How does a binder grip a site made largely of exposed loops? On this thioredoxin, the surface around the active-site cysteines mixes nonpolar side chains with backbone groups that need hydrogen-bond partners once water is displaced. Our binder is a nanobody. Every structure here is computed, and every verdict on binding comes from scoring those models, with nothing measured.

Target sequence: MSEDQQAYHVVCPHCQATNRVPAARLSAAPNCGKCSKPILTGTPHELNAQTVNKVIQKNDVLTIVDFWASWCQPCLMMAPEFKTAASQLPQVVFAKVQTDKYEQAAAPYNIRSLPTMVAFRNGKEVARQSGALPSNQIVQWVQSLKA

Starting nanobody: QVQLQESGGGLVQAGGSLTLSCAVSGLISSIRVTGWFRQAPGKEREFVAAISSSGRNTYYTDSVKGRFTISRDNAKNTVFLQMNSLKPEDTAVYYCAAARDTYSGGYSYLSYEIYWGQGTQVTVSS

Backbone model:
Amino acid sequence: MSEDQQAYHVVCPHCQATNRVPAARLSAAPNCGKCSKPILTGTPHELNAQTVNKVIQKNDVLTIVDFWASWCQPCLMMAPEFKTAASQLPQVVFAKVQTDKYEQAAAPYNIRSLPTMVAFRNGKEVARQSGALPSNQIVQWVQSLKA
Amino acid sequence: QVQLQESGGGLVQAGGSLTLSCAVSGLISSIRVTGWFRQAPGKEREFVAAISSSGRNTYYTDSVKGRFTISRDNAKNTVFLQMNSLKPEDTAVYYCAAARDTYSGGYSYLSYEIYWGQGTQVTVSS
């Protein structure tokens, strides 16, 4: 398959090992080569102060990070929509950072409103979207970034 | 459109107390949460505490629970942070922040836009 020649680096959400995943397998729930657990499950995973930098910097697959806080009602409204969007785009990494719990993890990204989704590719921010969106609009936004 | 004026910072010995105040003015009708962040030298800004506009919900970062109390006086549009049992690690510039409901693009883009004060220095000597 021609897609087997293109591969992406994906940090395991369980053990933090960096995995090389062929493009053709991104949607097939590939397992981590170190810990054997699934690494692209179509669900958002939570980042903390120790994991956020590695995930953003080492993933070269499109990675969407939801910055949110427990005191932010629009953030709470978006949470199920973000989860639904993740399930529809298993080839994209969806992750969350709780800014009132992991205070230092969010500071480098200059978050001025909540919720804010930031899209990363190859360790670099490529887009951001402020405000709570329904899942179909999250999916549409993420798909616009696949160029 | 939202102005935040902090006061009450200063120098205090470890174990002491300070009360910070934040007067909120301007377009206050859509403010949902007001609170405090702090930034220590060489560190990134971090959340400290917040209180809802109704006063019914309060939020604290773990390192200040039991020592700091956030409160509000709605008649004066003022939020207070009572800081007790202060430690040298609490030394920072303390910023008042307010989160206002905002909508863009109609019903789909509800967010909290965050407004910041100028900051007030708190220094805790050992």

Numbering runs sequentially along each chain rather than by an antibody scheme. At the start, binder Val33, Phe47, Tyr59, Tyr112 and Ile114 surround target Trp71, while the binder's CDR3 loop makes backbone hydrogen bonds to target Arg112, Leu114 and Ala132. Each variant is built on, and compared with, the best design so far, which we call the template.

In CDR3, binder Tyr109 rests against target Leu133. What happens when Tyr109Ala removes its ring?

Prediction: The variant scores above the starting design and becomes the template. Ala109 touches target Gly131, and binder Tyr107 now reaches target Gln129, Leu133 and Gln137. The smaller residue probably makes room for that nearby ring.

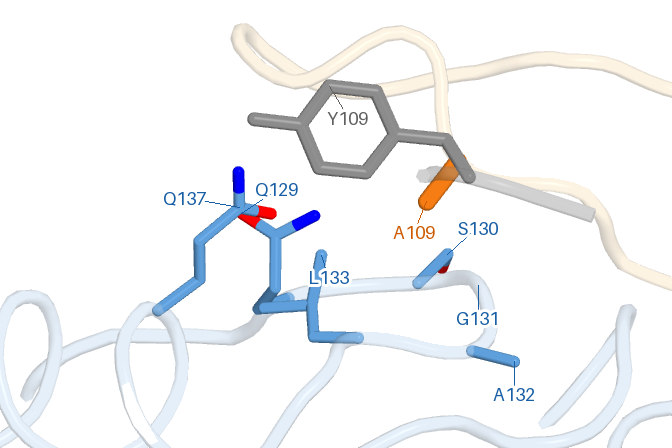
Tyr109Ala beside target Gln129 to Leu133 and Gln137, with the old side chain gray, the new one orange and target residues blue. The close-ups each come from a single predicted structure, whose polar contacts are dashed; only those that persist from model to model count as bonds in the text.

Binder Tyr107 now lies against target Gln129, Leu133 and Gln137. What do we expect from Tyr107Ser?

Prediction: The substitution is predicted to be neutral, and the template stays. Serine makes no lasting contact with the target, which suggests that the tyrosine's packing brings little net benefit.

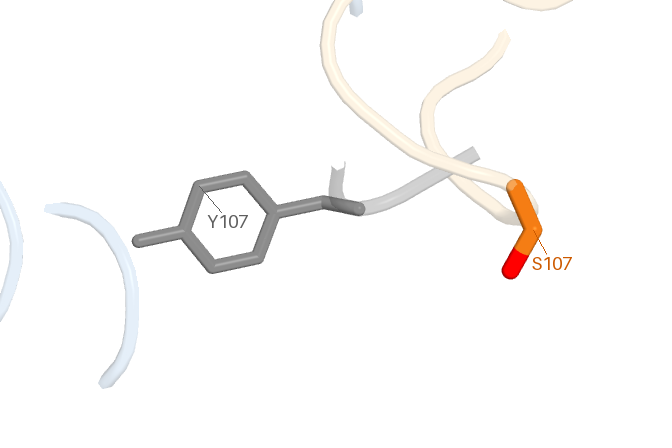
Tyr107Ser, with the old binder laid onto the new pose and no target residue near enough to draw.

Would Tyr107Trp, with a larger ring, suit those same three target residues?

Prediction: Modelled affinity falls sharply. Tryptophan keeps only the contact with target Leu133. Its rigid double ring may be too bulky for this spot.

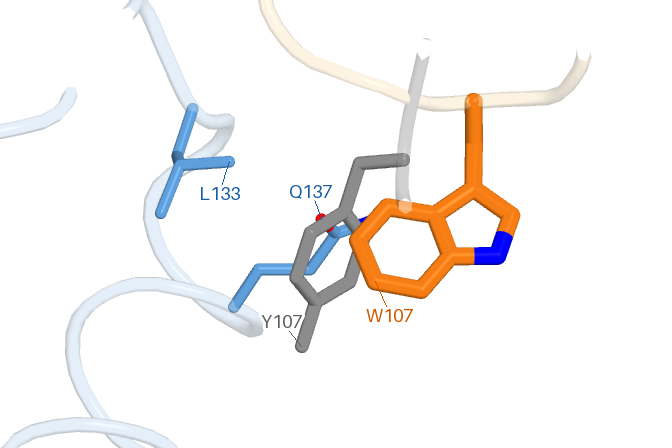
Tyr107Trp near target Leu133 and Gln137, with the old binder laid onto the new pose.

Further along CDR3, binder Tyr112 sits against target Trp71, Cys72 and Pro74, and pairs its backbone with that of target Leu114. How does Tyr112Ile fare?

Prediction: It scores far below the template, and the nanobody can no longer be placed reliably. A branched aliphatic group probably cannot cover the surface that the flat ring covers.

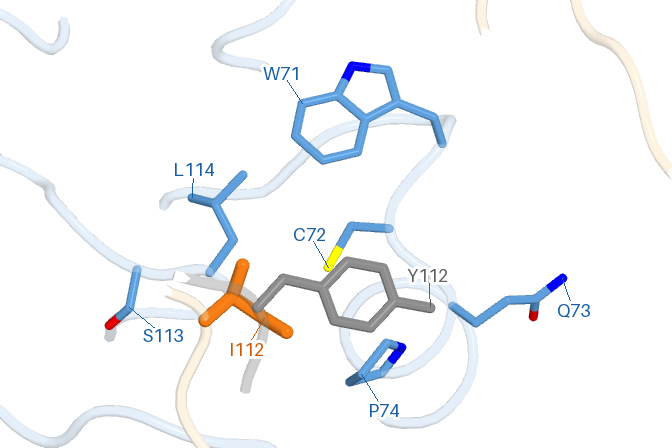
Tyr112Ile laid onto the template's pose, near target Trp71, Cys72, Pro74 and Leu114.

What about Tyr112Trp, which replaces the ring beside target Trp71, Cys72 and Pro74 with another aromatic?

Prediction: It is predicted to weaken binding greatly. The nanobody adopts a different pose, with Trp112 against target Met77, Met78, Glu81, Ala132, Leu133 and Pro134. The original niche seems to select for size and shape, so aromatic character is not enough.

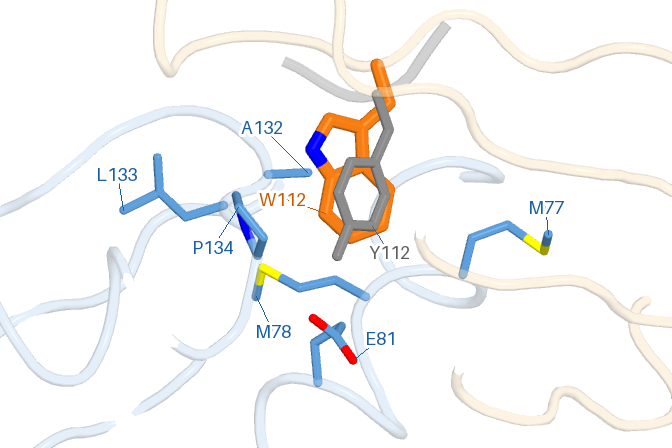
Tyr112Trp near target Met77, Met78, Glu81 and Leu133, with the old binder laid onto the new pose.

Suppose Tyr107Leu replaces the binder ring that meets target Gln129, Leu133 and Gln137. What does an aliphatic group do there?

Prediction: The variant scores about level with the template and is not adopted. Leucine touches only target Leu133, while binder Ser104 gains a hydrogen bond to the backbone of target Ser130. The ring again appears dispensable.

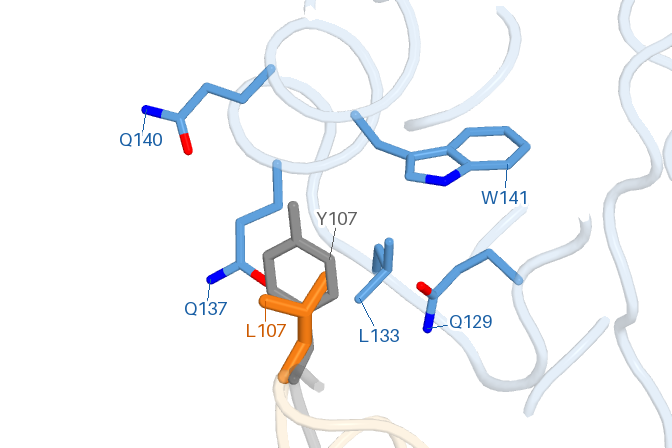
Tyr107Leu with target Gln129, Leu133, Gln137, Gln140 and Trp141.

Over in CDR2, binder Tyr59 leans on target Trp71. What follows from Tyr59Thr?

Prediction: The substitution is predicted to be strongly deleterious. No dependable pose emerges, so we cannot read new contacts, but threonine is plausibly too short to help enclose the target's tryptophan.

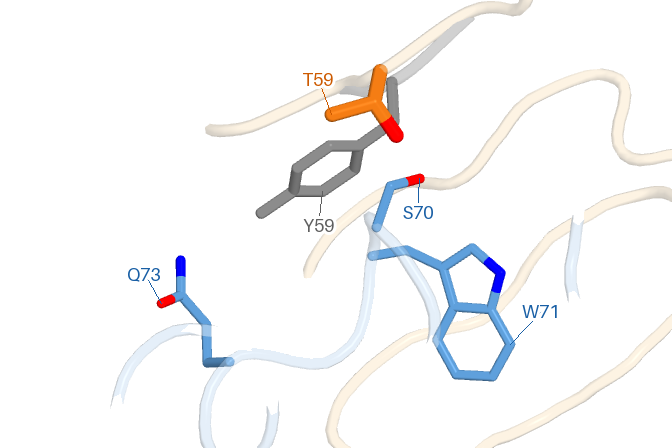
Tyr59Thr laid onto the template's pose, near target Ser70, Trp71 and Gln73.

Binder Leu110, in CDR3, covers target Pro74 and shares a backbone hydrogen bond with target Ala132. How does the interface respond to Leu110Ser?

Prediction: Computed affinity falls steeply. The backbone bond survives, but the proline contact goes, the pose shifts, and binder Tyr107 leaves target Gln129 and Leu133. Leucine's nonpolar packing probably helps hold the loop in position.

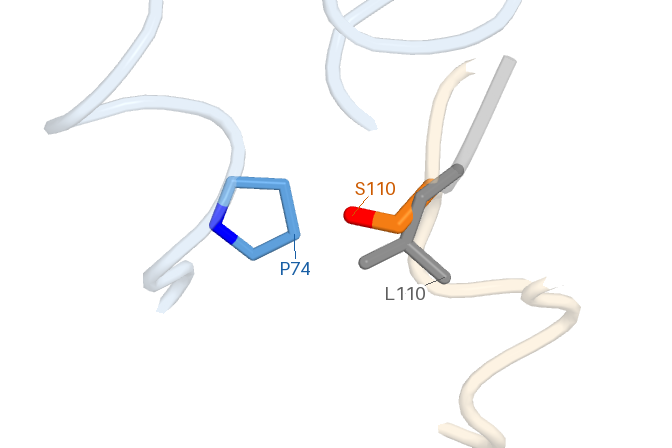
Leu110Ser beside target Pro74.

And Leu110Met, which exchanges the leucine on target Pro74 for a longer nonpolar chain?

Prediction: This variant scores below the template. Methionine keeps both the proline contact and the backbone bond to target Ala132, and also reaches target Met77. The contacts alone do not explain the loss, though ordering a more flexible chain may carry a cost.

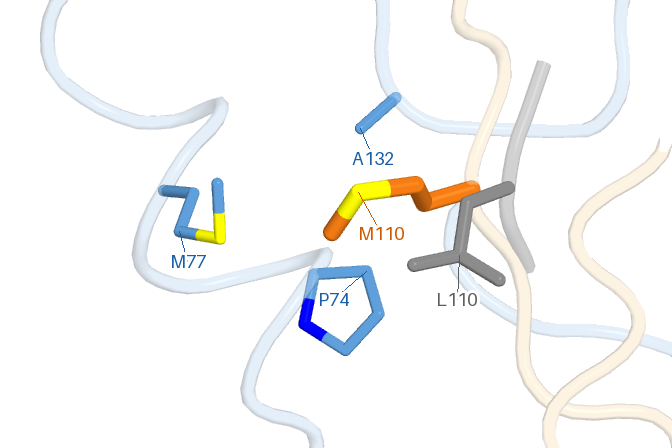
Leu110Met with target Pro74, Met77 and Ala132.

Return to binder Tyr107, against target Gln129, Leu133 and Gln137. Where does the small, branched Tyr107Thr land?

Prediction: Expected affinity is essentially unchanged, and we keep the template. Threonine has no persistent target contact, and binder Ser104 again bonds to the backbone of target Ser130. As with serine, direct packing here seems optional.

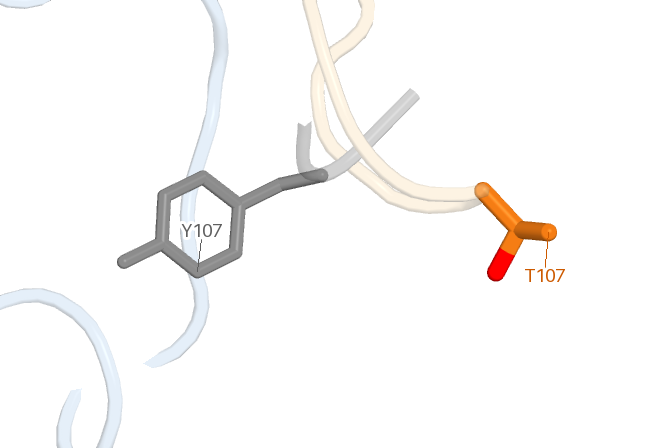
Tyr107Thr, with the old binder laid onto the new pose and no target residue within drawing range.

Tyr112Ala leaves only a methyl group where the binder's ring meets target Trp71, Cys72 and Pro74. What is the effect?

Prediction: It is predicted to be severely deleterious, and the model settles on no trustworthy pose. Alanine could in principle still bond to the backbone of target Leu114, so the missing ring is the likely cause.

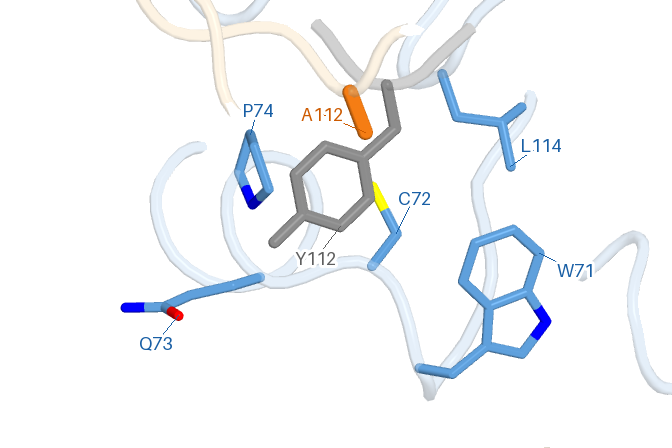
Tyr112Ala with target Trp71, Cys72, Gln73, Pro74 and Leu114.

Tyr112Leu offers that same target patch more nonpolar bulk than alanine. How does it compare with tyrosine?

Prediction: It scores far below the template, again without a reliable placement. Together with isoleucine, tryptophan and alanine, this points to a need for tyrosine's particular shape, beyond simple hydrophobicity.

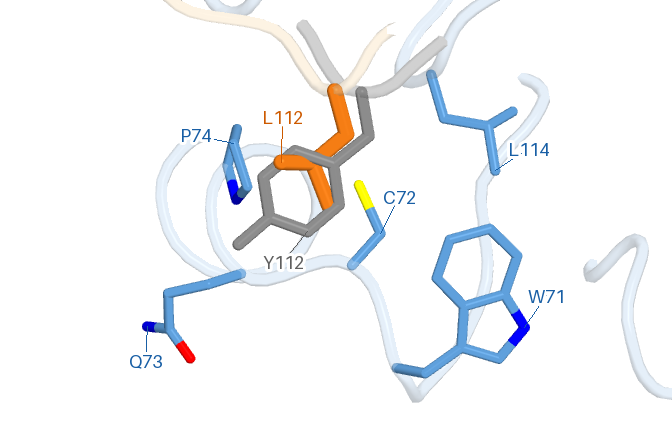
Tyr112Leu with target Trp71, Cys72, Gln73, Pro74 and Leu114.

Binder Ser108, in CDR3, has no regular partner on the target. What does Ser108Gly do?

Prediction: It is predicted to strengthen binding, and Gly108 joins Ala109 in the template. Glycine makes no stable contact either, but binder Tyr107 now also touches target Trp141. Glycine's backbone freedom may let the loop settle more comfortably.

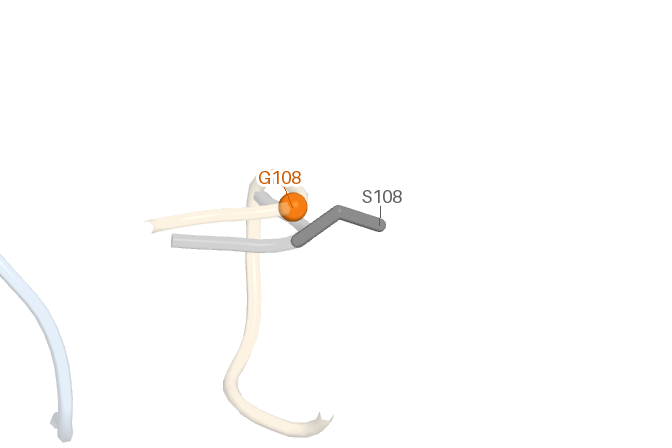
Ser108Gly, with no target residue close enough to draw.

Binder Asp101, also in CDR3, likewise lacks a lasting target contact. Asp101Glu keeps the charge and adds one methylene group, so what is your guess?

Prediction: Modelled affinity rises, and Glu101 is carried forward. It gains no consistent target contact, so the contacts leave this result unexplained. An effect on loop shape is one possibility.

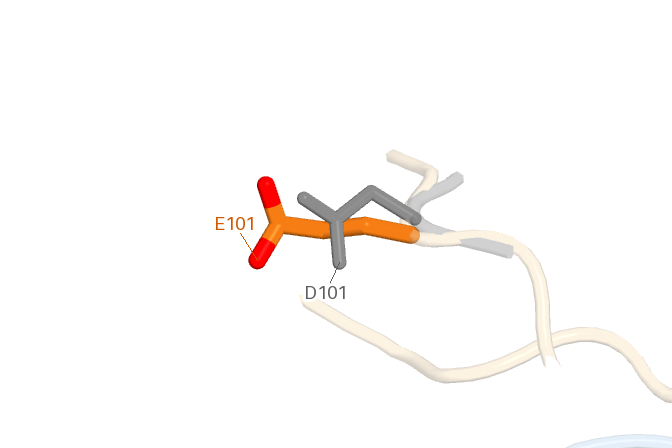
Asp101Glu, with no target residue close enough to draw.

Binder Ser111, in CDR3, only grazes target Pro74, Ser113, Leu114 and Gly131. What happens when Ser111Ala deletes its hydroxyl?

Prediction: The substitution is predicted to be neutral, and serine stays. Alanine brushes the same residues, although a contact that the template has between binder Ala50 and target Trp71 is lost. The hydroxyl apparently contributes little.

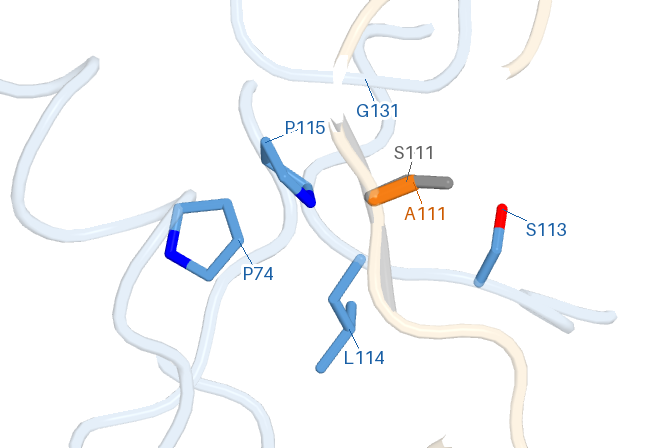
Ser111Ala among target Pro74, Ser113, Leu114, Pro115 and Gly131.

In the current template, binder Tyr59 touches target Ser70 as well as Trp71. How does Tyr59Pro fare?

Prediction: It is predicted to weaken binding. Proline holds neither contact. It also restricts the backbone, but since threonine scores poorly here too, loss of the ring is the simpler inference.

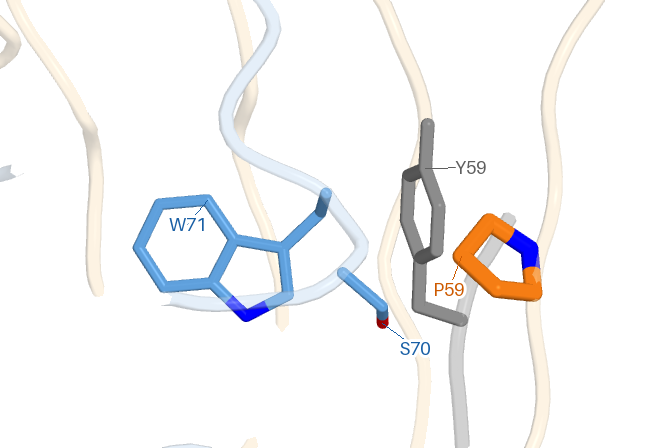
Tyr59Pro beside target Ser70 and Trp71.

Consider again binder Ser111, lightly touching target Pro74, Ser113, Leu114 and Gly131. What does the long, charged chain of Ser111Arg bring?

Prediction: Computed affinity falls. Arginine packs against target Ser113 and Ser130 but gains no salt bridge. Where serine and alanine both fit, its bulk or its unpaired charge may cost more than the packing returns.

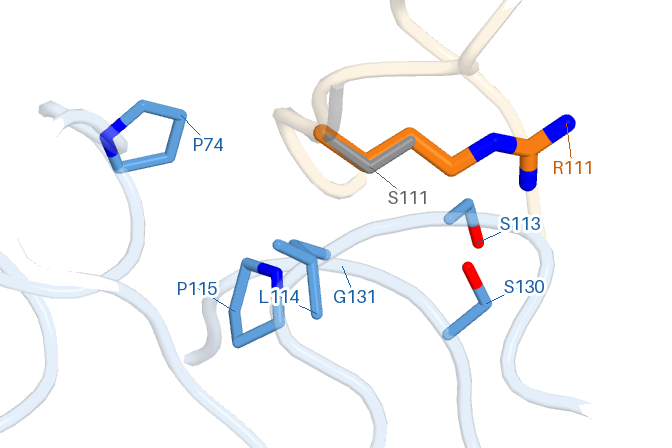
Ser111Arg with target Pro74, Ser113, Leu114, Pro115, Ser130 and Gly131.

In CDR1, binder Val33 presses against target Trp71. What comes of adding a carbon with Val33Leu?

Prediction: The variant scores far below the template. Leucine still touches target Trp71, but its surroundings rearrange. Binder Phe37 meets that tryptophan, and target Glu103 gains a backbone hydrogen bond with binder Glu44 and a salt bridge with binder Arg45. Meanwhile binder Phe47, Ala50 and Tyr59 lose target Asp100, Trp71 and Ser70, respectively. The extra bulk probably disturbs a close fit, and the new contacts do not compensate.

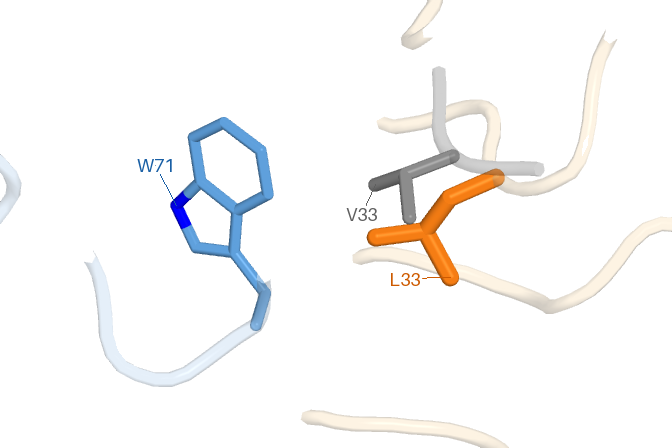
Val33Leu against target Trp71.

The best design overall is therefore Tyr109Ala + Ser108Gly + Asp101Glu. It scores far above the starting nanobody, and its interface is predicted with confidence.

Final nanobody: QVQLQESGGGLVQAGGSLTLSCAVSGLISSIRVTGWFRQAPGKEREFVAAISSSGRNTYYTDSVKGRFTISRDNAKNTVFLQMNSLKPEDTAVYYCAAARETYSGGYGALSYEIYWGQGTQVTVSS

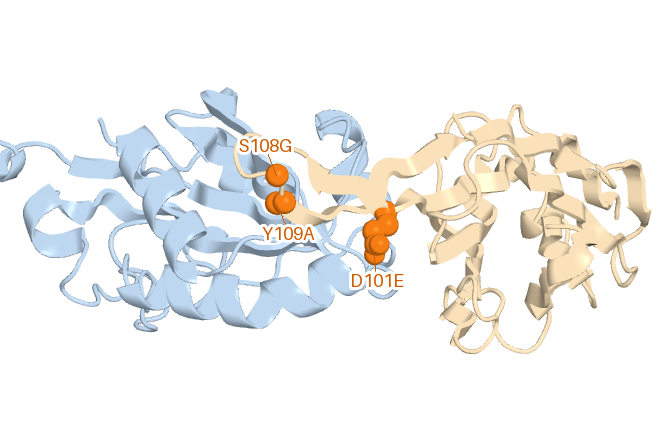
The final complex, with the target pale blue, the binder pale orange and the side chains of Tyr109Ala + Ser108Gly + Asp101Glu as orange spheres.

So what does this target want from a binder? The predictions favor a close-fitting enclosure for target Trp71, with a compact valine at binder position 33 and tyrosines at 59 and 112. Binder Phe47, Ala50 and Ile114 complete it, though no variant tests them. Over target Pro74, the models prefer leucine at binder position 110. The backbones of binder Leu110, Tyr112 and Ile114 pair with target Ala132, Leu114 and Arg112, respectively, meeting the site's need for hydrogen bonds.

Around that core, the predictions favor small residues in CDR3: glycine at 108, alanine at 109, and serine or alanine at 111. They also prefer glutamate to aspartate at binder position 101, for no evident reason. Binder position 107, tested before Gly108 arrives, accepts tyrosine, serine, threonine or leucine about equally.

The models argue against replacing binder Tyr59 or Tyr112, against serine or methionine at 110, and against added bulk at 33, 107 or 111. On this surface, new contacts alone do not ensure higher predicted affinity, and preserving the fit around target Trp71 and Pro74 appears to matter most.